User: The target is the bacterial UPF0178 protein SAMN04488095_0751.

Target sequence: MILIDADACPVKTEITEVAIRRNIQAIFVAGSYLRVADHPLIRFFAAGDAFDAADDAIAEVARPGTVTITADILLAQRVIEKGGAALDPRGREFTPASIGDVVATRDLMHELRPGLEGQTGGQGGGPKPYAKADRANFKNALDRVLTRIARG

Starting binder: GESPEEERRREMRELQRLVSRILDRLEPIFKAAERAVLAAGPPDAEEIVQAIRMAFLFIQVAYDEELERRQ

Backbone model:
């Protein structure tokens, strides 16, 4: 099962394509209505308007055999603690070690950031646009994670 | 005739379609329950609505686990 933190997710089409091709259910989770593909494997879940409602819903149902698509490090950590896999929209799989490294890097950037206002994440400027290569990389990463989960 | 592997794939697709039809029939019932709670306006309406939403999500997960087990 694929669980999607769908608010601001830039790869919804790519997730849908992989899910259908692999015959795997995908549930897009958001605070309020989001249009999804009309397909038996593709479903939408409205978690409600409360703060963190979508994150809480995903974390409650995450388990071995699920992969959660999210850019939120804290949600990814909660999913991994439940035995689920977590993958970001650029194709990076979260692990306990990589979560620690990302948090440490973010904290260091805050300490070293005089005059670097507006910079987010790693090196360079703000968020990069999603090119064809980024989308292909994400699809390949999702395929790898799903294959690993199917092996047990 | 159909191979055993082809038969299992066909049966799994049929089960997935059945599950999807069941979920499509359940969803409006859960949405109607959510609307009824909001219309009644109890002090804890949001908590009750959230419980109804989560119940439907757990049903979807339960069906997915059963389909996964049968594969």
């Amino acid at each position: 099962m694929i669980l999607i933190d769908a608010d601001a997710c830039p790869v919804k089409t790519e997730i849908t394509e992989v899910a259908i091709r692999r015959n795997i259910q995908a549930i897009f989770v958001a605070g309020s209505y989001l249009r999804v593909a009309d397909h038996p494997l593709i479903r939408f879940f409205a978690a409600g308007d409360a703060f963190d409602a979508a994150d809480d819903a995903i974390a409650e149902v995450a388990r071995p055999g699920t992969v959660t698509i999210t850019a939120d490090i804290l949600l990814a950590q909660r999913v991994i603690e439940k035995g689920g896999a977590a993958l970001d929209p650029r194709g990076r799989e979260f692990t306990p070690a990589s979560i620690g490294d990302v948090v440490a890097t973010r904290d260091l950037m805050h300490e070293l950031r005089p005059g670097l206002e507006g910079q987010t994440g790693g090196q360079g400027g703000g968020p990069k646009p999603y090119a064809k290569a980024d989308r292909a990389n994400f699809k390949n990463a999702l395929d790898r994670v799903l294959t690993r989960i199917a092996r047990g | 005739g159909e191979s055993p592997e082809e038969e299992r794939r066909r049966e799994m697709r049929e089960l997935q379609r059945l599950v999807s039809r069941i979920l499509d029939r359940l969803e409006p019932i859960f949405k109607a329950a959510e609307r009824a709670v909001l219309a009644a306006g109890p002090p804890d309406a949001e908590e009750i609505v959230q419980a109804i939403r989560m119940a439907f999500l757990f049903i979807q997960v339960a069906y997915d686990e059963e389909l996964e087990r049968r594969q």

Advisor: The structures and binding effects described here, however plausible, are computed rather than measured.

User: Do E27A and M54Q undermine what the starting binder does well?

Advisor: Yes, they are predicted to undermine it badly. In the starting binder, our reference, E27 in helix 1 forms a salt bridge with target R43, and M54 in helix 2 rests against target F45, A57 and E60. The variant cannot be placed reliably on the target. Losing a charge or making a greasy side chain polar could each be responsible.

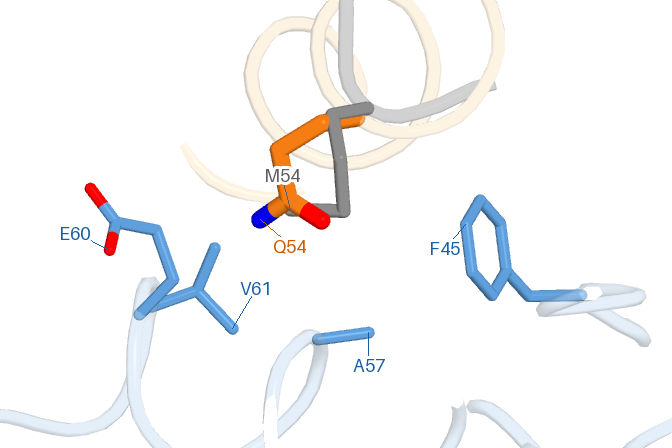
Binder edit M54Q near target F45, A57, E60 and V61, with the old side chain gray, the new one orange and target residues blue. Each close-up shows one of several predicted models, with close polar atoms joined by dashes; only those that persist from model to model count as bonds in the text.

User: Say we engineer S20D and L57F into the binder. Gain, loss, or no real change?

Advisor: No real change is predicted, so the reference stays. Binder F57 keeps the leucine's contacts with target I27, F45, A57 and V61 and also reaches V29, suggesting room for a larger hydrophobic group. Binder position 20 trades its hydrogen bond to the target's P40 backbone for a salt bridge with R43, while binder D24 and E27 lose their bridges to that arginine.

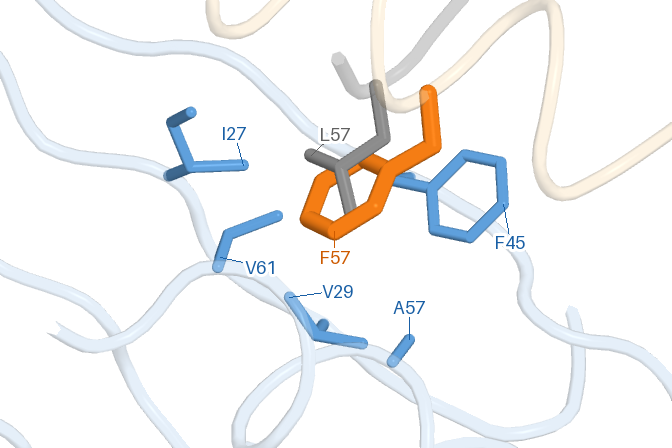
Binder edit L57F among target I27, V29, F45, A57 and V61.

User: Could you say whether E14R with D24E is favourable for binding?

Advisor: Yes, it is predicted to be favourable, and this variant becomes the reference. Binder position 14 has no lasting target contact either way. Binder positions 24 and 27 lose their salt bridges to target R43, which pairs with binder D64 instead, and binder Q16 gains a hydrogen bond to target N23. These shifts don't clearly explain the gain or single out either edit.

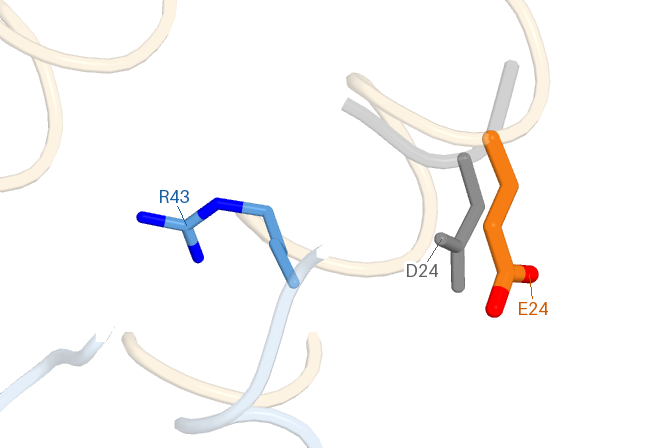
Binder edit D24E near target R43.

User: Are E65F and E68R likely to strengthen binding?

Advisor: No, they are predicted to weaken it greatly. Near the end of helix 2, binder E65 forms a salt bridge with target R63, and binder E68 hydrogen-bonds to the target's M1 backbone. Their replacements only graze those residues. Removing acids and adding a positive charge plausibly suits this arginine-bearing region poorly.

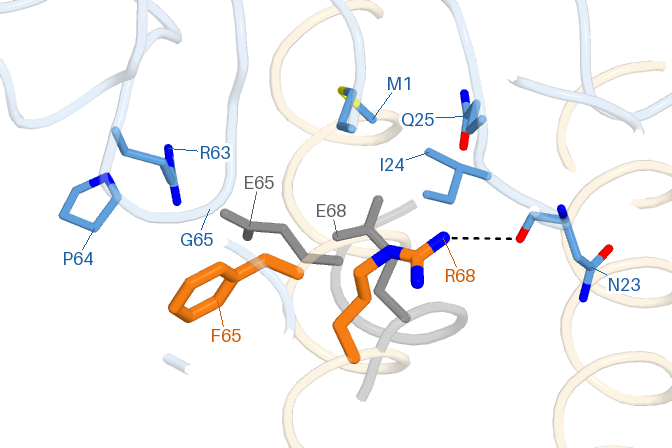
Binder edits E68R and E65F near target M1, Q25, R63 and P64.

User: Does Q60I undermine the reference's hold on the target?

Advisor: No, it is predicted to build on it, and the variant is the new reference. Binder position 60, in helix 2, gives up a hydrogen bond to target R43 and settles against target I27. Binder L57 lets go of I27, while binder F56 now meets target F45. This lone edit suggests that hydrophobic contact with the target's strands is worth more here than the hydrogen bond.

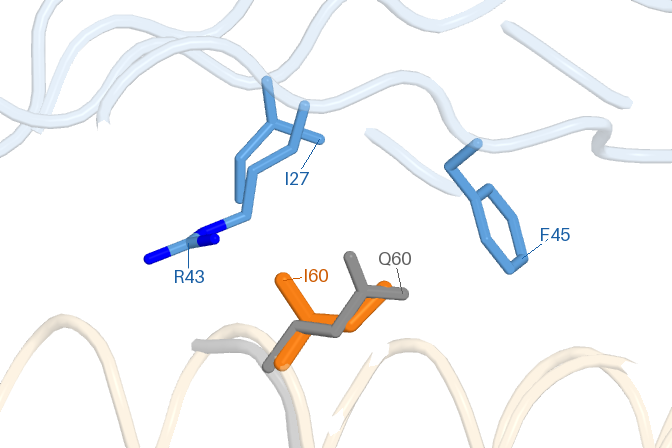
Binder edit Q60I beside target I27, R43 and F45.

User: Say we put in Q16D and R17K. Gain, loss, or no real change?

Advisor: A large predicted loss. In helix 1, binder Q16 hydrogen-bonds to target N23 and touches L41, while binder R17 lies against target P40. The aspartate only brushes these loops, and the lysine finds no stable partner. The shorter, charged aspartate may be unable to stand in for glutamine, though either edit could matter.

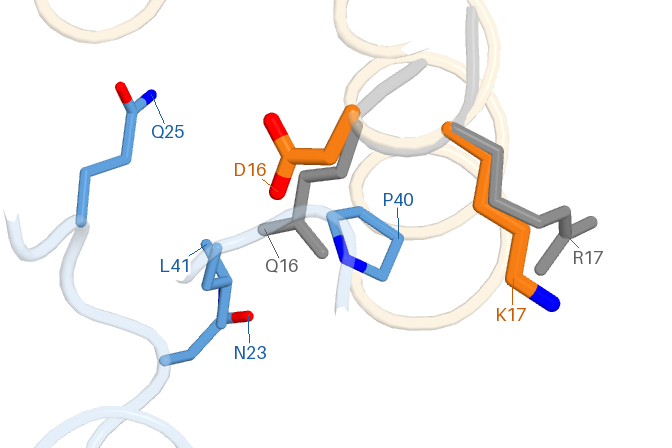
Binder edits Q16D and R17K near target N23, Q25, P40 and L41.

User: Would V19I with E68D be a favourable change?

Advisor: No, it is predicted to be unfavourable. Binder position 19 hardly reaches target R43 with either side chain. Binder E68 has only a faint contact with target M1 in this reference, and the shorter aspartate loses it. The binder also loses D64's salt bridge to target R43 and Q71's hydrogen bond to the target's N23 backbone, so the cost may be indirect.

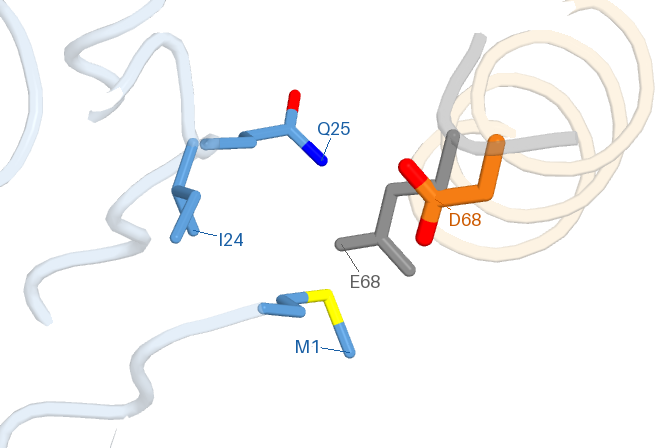
Binder edit E68D near target M1, I24 and Q25.

User: Are L23D and K31I likely to strengthen binding?

Advisor: No, the prediction is far weaker binding, with no dependable docked arrangement. In the reference, binder L23 leans on target R43, while binder K31 just skims target A46. Aspartate might seem a natural partner for arginine, but leucine may supply nonpolar contact that it cannot replace. The edits' effects aren't separable.

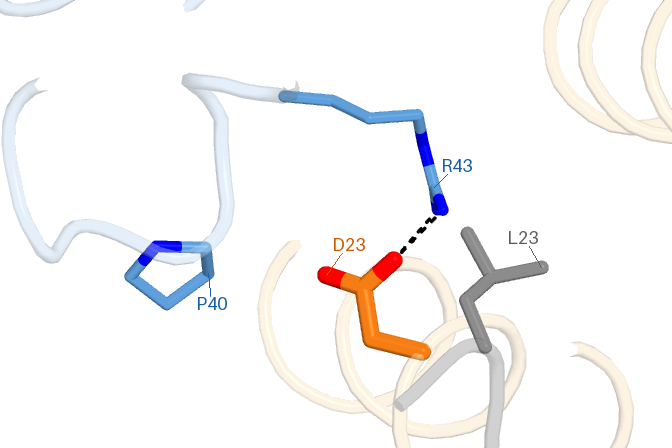
Binder edit L23D near target P40 and R43.

User: Do Q16Y and Q71H undermine what the reference does well?

Advisor: Yes, severely, according to the predictions. Binder Y16 still touches target L41 and adds Q25, but loses the hydrogen bond to N23. At the binder's tail, H71 loses the glutamine's bond to that same target residue's backbone. Binder D64's salt bridge with target R43 goes too. Both replacements tried at position 16 give up N23, hinting that this polar contact matters.

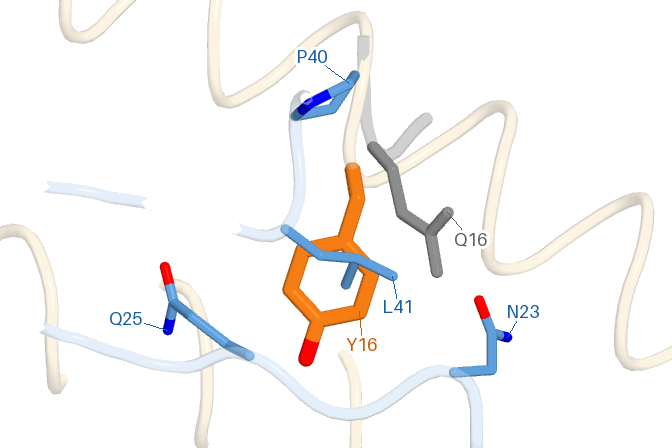
Binder edit Q16Y near target N23, Q25, P40 and L41.

User: Suppose we introduce S20M and L57I. Gain, loss, or no real change?

Advisor: A large predicted loss, leaving no trustworthy model of the complex. In the reference, binder S20 sits against target P40, and binder L57 against target F45, A57 and V61. Methionine may crowd the first site, or isoleucine's branch near the backbone may fit the second poorly. Aspartate and phenylalanine were tolerated together here, so neither position seems closed to change.

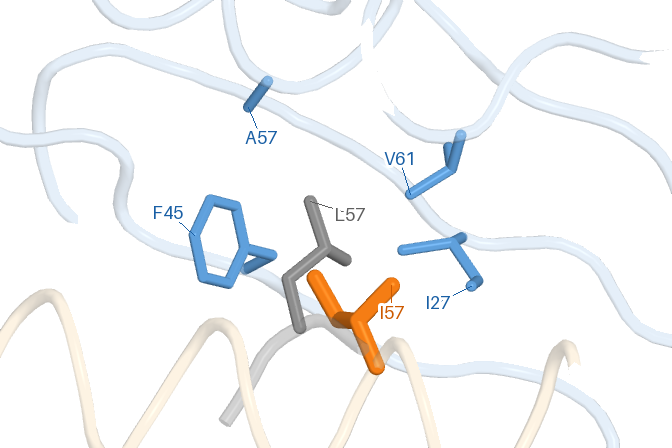
Binder edit L57I among target I27, F45, A57 and V61.

User: Could you say whether E24D with D64A is favourable?

Advisor: Yes, it is predicted to be favourable, and it becomes the reference. Binder E24 sits near target D38, a like charge, whereas the restored aspartate forms a salt bridge with target R43. Binder A64 gives up R43 but keeps contact with target M1 and Q25, and binder S20 and I60 now engage R43 too. Relieving repulsion and handing the arginine back to helix 1 may both help. Since D24E arrived in an earlier gain, the best choice at 24 may depend on its surroundings.

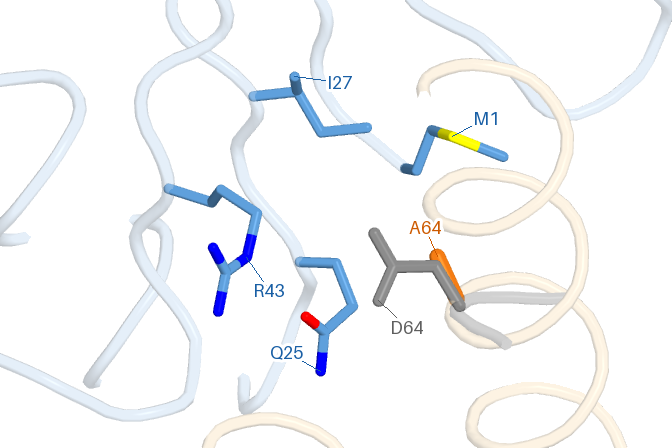
Binder edit D64A near target M1, Q25, I27 and R43.

User: Are R53Y and E68T likely to strengthen binding?

Advisor: No, they are expected to weaken it sharply, and the variant has no reliable placement. In this reference, binder R53 in helix 2 lies against target G48, and binder E68 touches target M1 and hydrogen-bonds to its backbone. A rigid ring may fit the G48 loop poorly, or threonine may be too short to reach M1.

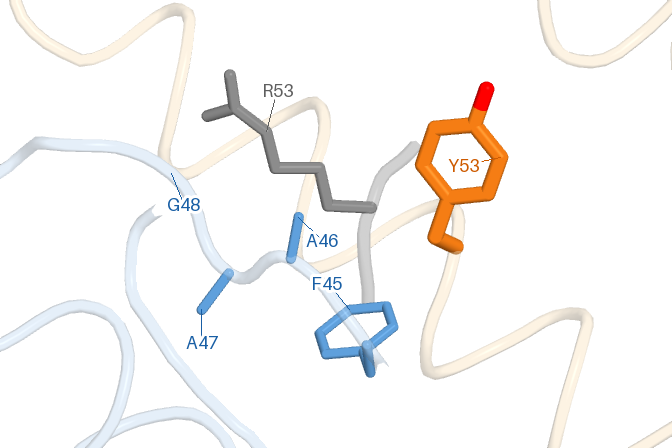
Binder edit R53Y, laid onto the earlier design's pose, near target F45, A46, A47 and G48.

User: Does R53N undermine the reference?

Advisor: No, it is predicted to keep pace, and the reference is unchanged. The binder's asparagine leaves target G48, touches F45 and hydrogen-bonds to the backbone of A46 and A47. The new contacts apparently offset the old, so position 53 doesn't seem to need a positive charge.

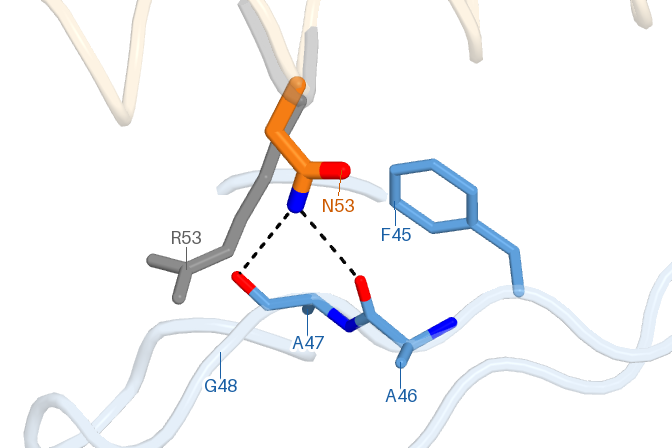
Binder edit R53N beside target F45, A46, A47 and G48.

User: Say we make F58L. Gain, loss, or no real change?

Advisor: No real change is predicted, and it isn't carried forward. Binder F58 rests on E60 and V61 of the target's helix, while the smaller leucine only grazes target V61 and R63. The ring's extra contact seems to contribute little.

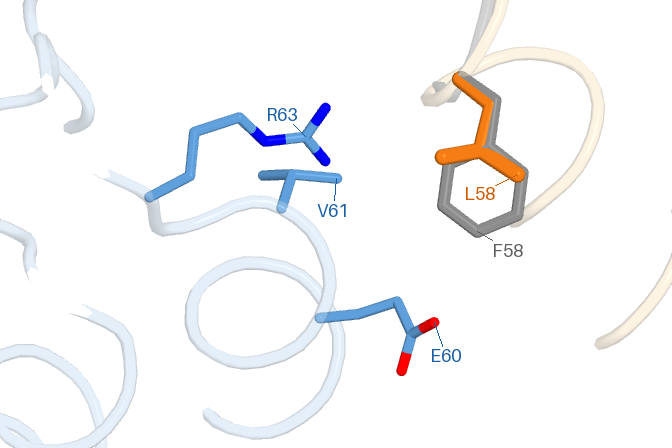
Binder edit F58L near target E60, V61 and R63.

User: Is M12Y with L23Y a favourable change?

Advisor: No, it is predicted to be strongly unfavourable. Binder M12 scarcely meets target N23, whereas Y12 touches it and hydrogen-bonds to its backbone. Binder Y23 keeps the leucine's contact with target R43. However, binder Q16 loses its bond to N23, and binder E65 loses target M1. The bulky rings may disturb their neighbours, though the contacts don't fully explain so large a drop.

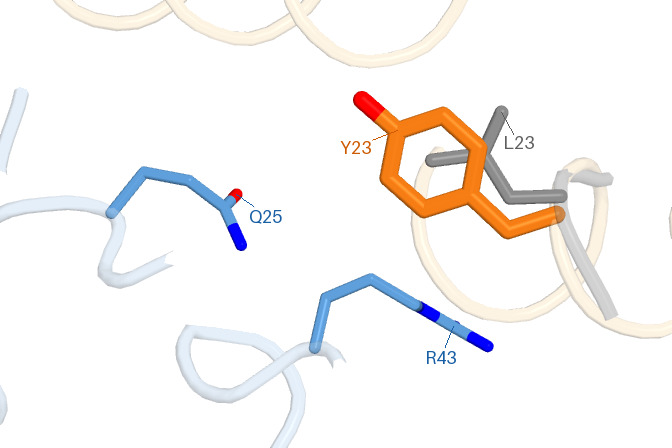
Binder edit L23Y near target Q25 and R43.

User: Are E46D and Q50N likely to strengthen binding?

Advisor: No, the predicted effect is neutral, so the reference stays. Early in helix 2, binder E46 and Q50 only brush target A50 and A47, respectively. Shortening them removes those contacts, and binder R53 leaves target G48, suggesting that this edge contributes little.

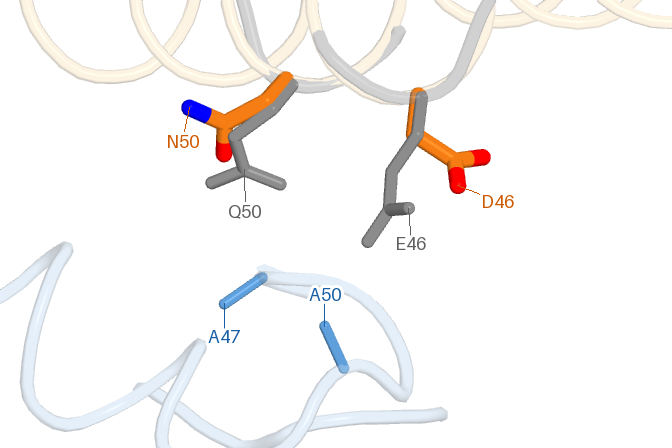
Binder edits Q50N and E46D near target A47 and A50.

User: Which design is best overall?

Advisor: The reference established by E24D and D64A, which is predicted to bind far better than the start, with a confidently modelled interface. It carries E14R, Q60I and D64A, with position 24 back to aspartate.

Final binder: GESPEEERRREMRRLQRLVSRILDRLEPIFKAAERAVLAAGPPDAEEIVQAIRMAFLFIIVAYAEELERRQ

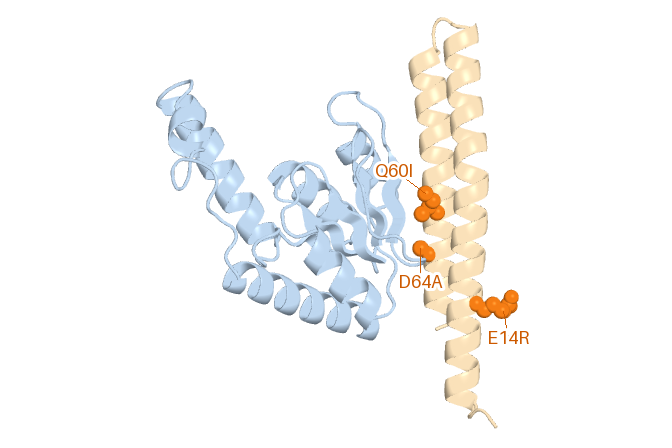
The final complex, with the target pale blue, the binder pale orange and side chains that differ from the start as orange spheres.

User: What does this target want from a binder?

Advisor: The predictions favor a hydrophobic face on helix 2, with binder M54, F56, L57, I60 and V61 covering target M1, I27, F45, A57 and V61. Isoleucine at binder position 60 has the clearest support, having helped on its own. The binder tolerates leucine at 58, asparagine at 53 and shorter side chains at 46 and 50.

Around that face, the predictions favor specific partners. Target R43 is served by binder L23 and D24, with small side chains at 20 and 64. Target N23 takes hydrogen bonds from binder glutamines 16 and 71, and binder R17 covers target P40. Binder glutamates 65 and 68 meet target R63 and M1, respectively.

They argue against replacing binder Q16, L23 or E68, making 54 polar, or removing the acid at 65, and against leaving an acid close to target D38. These cautions are tentative, because each rests on variants with paired edits.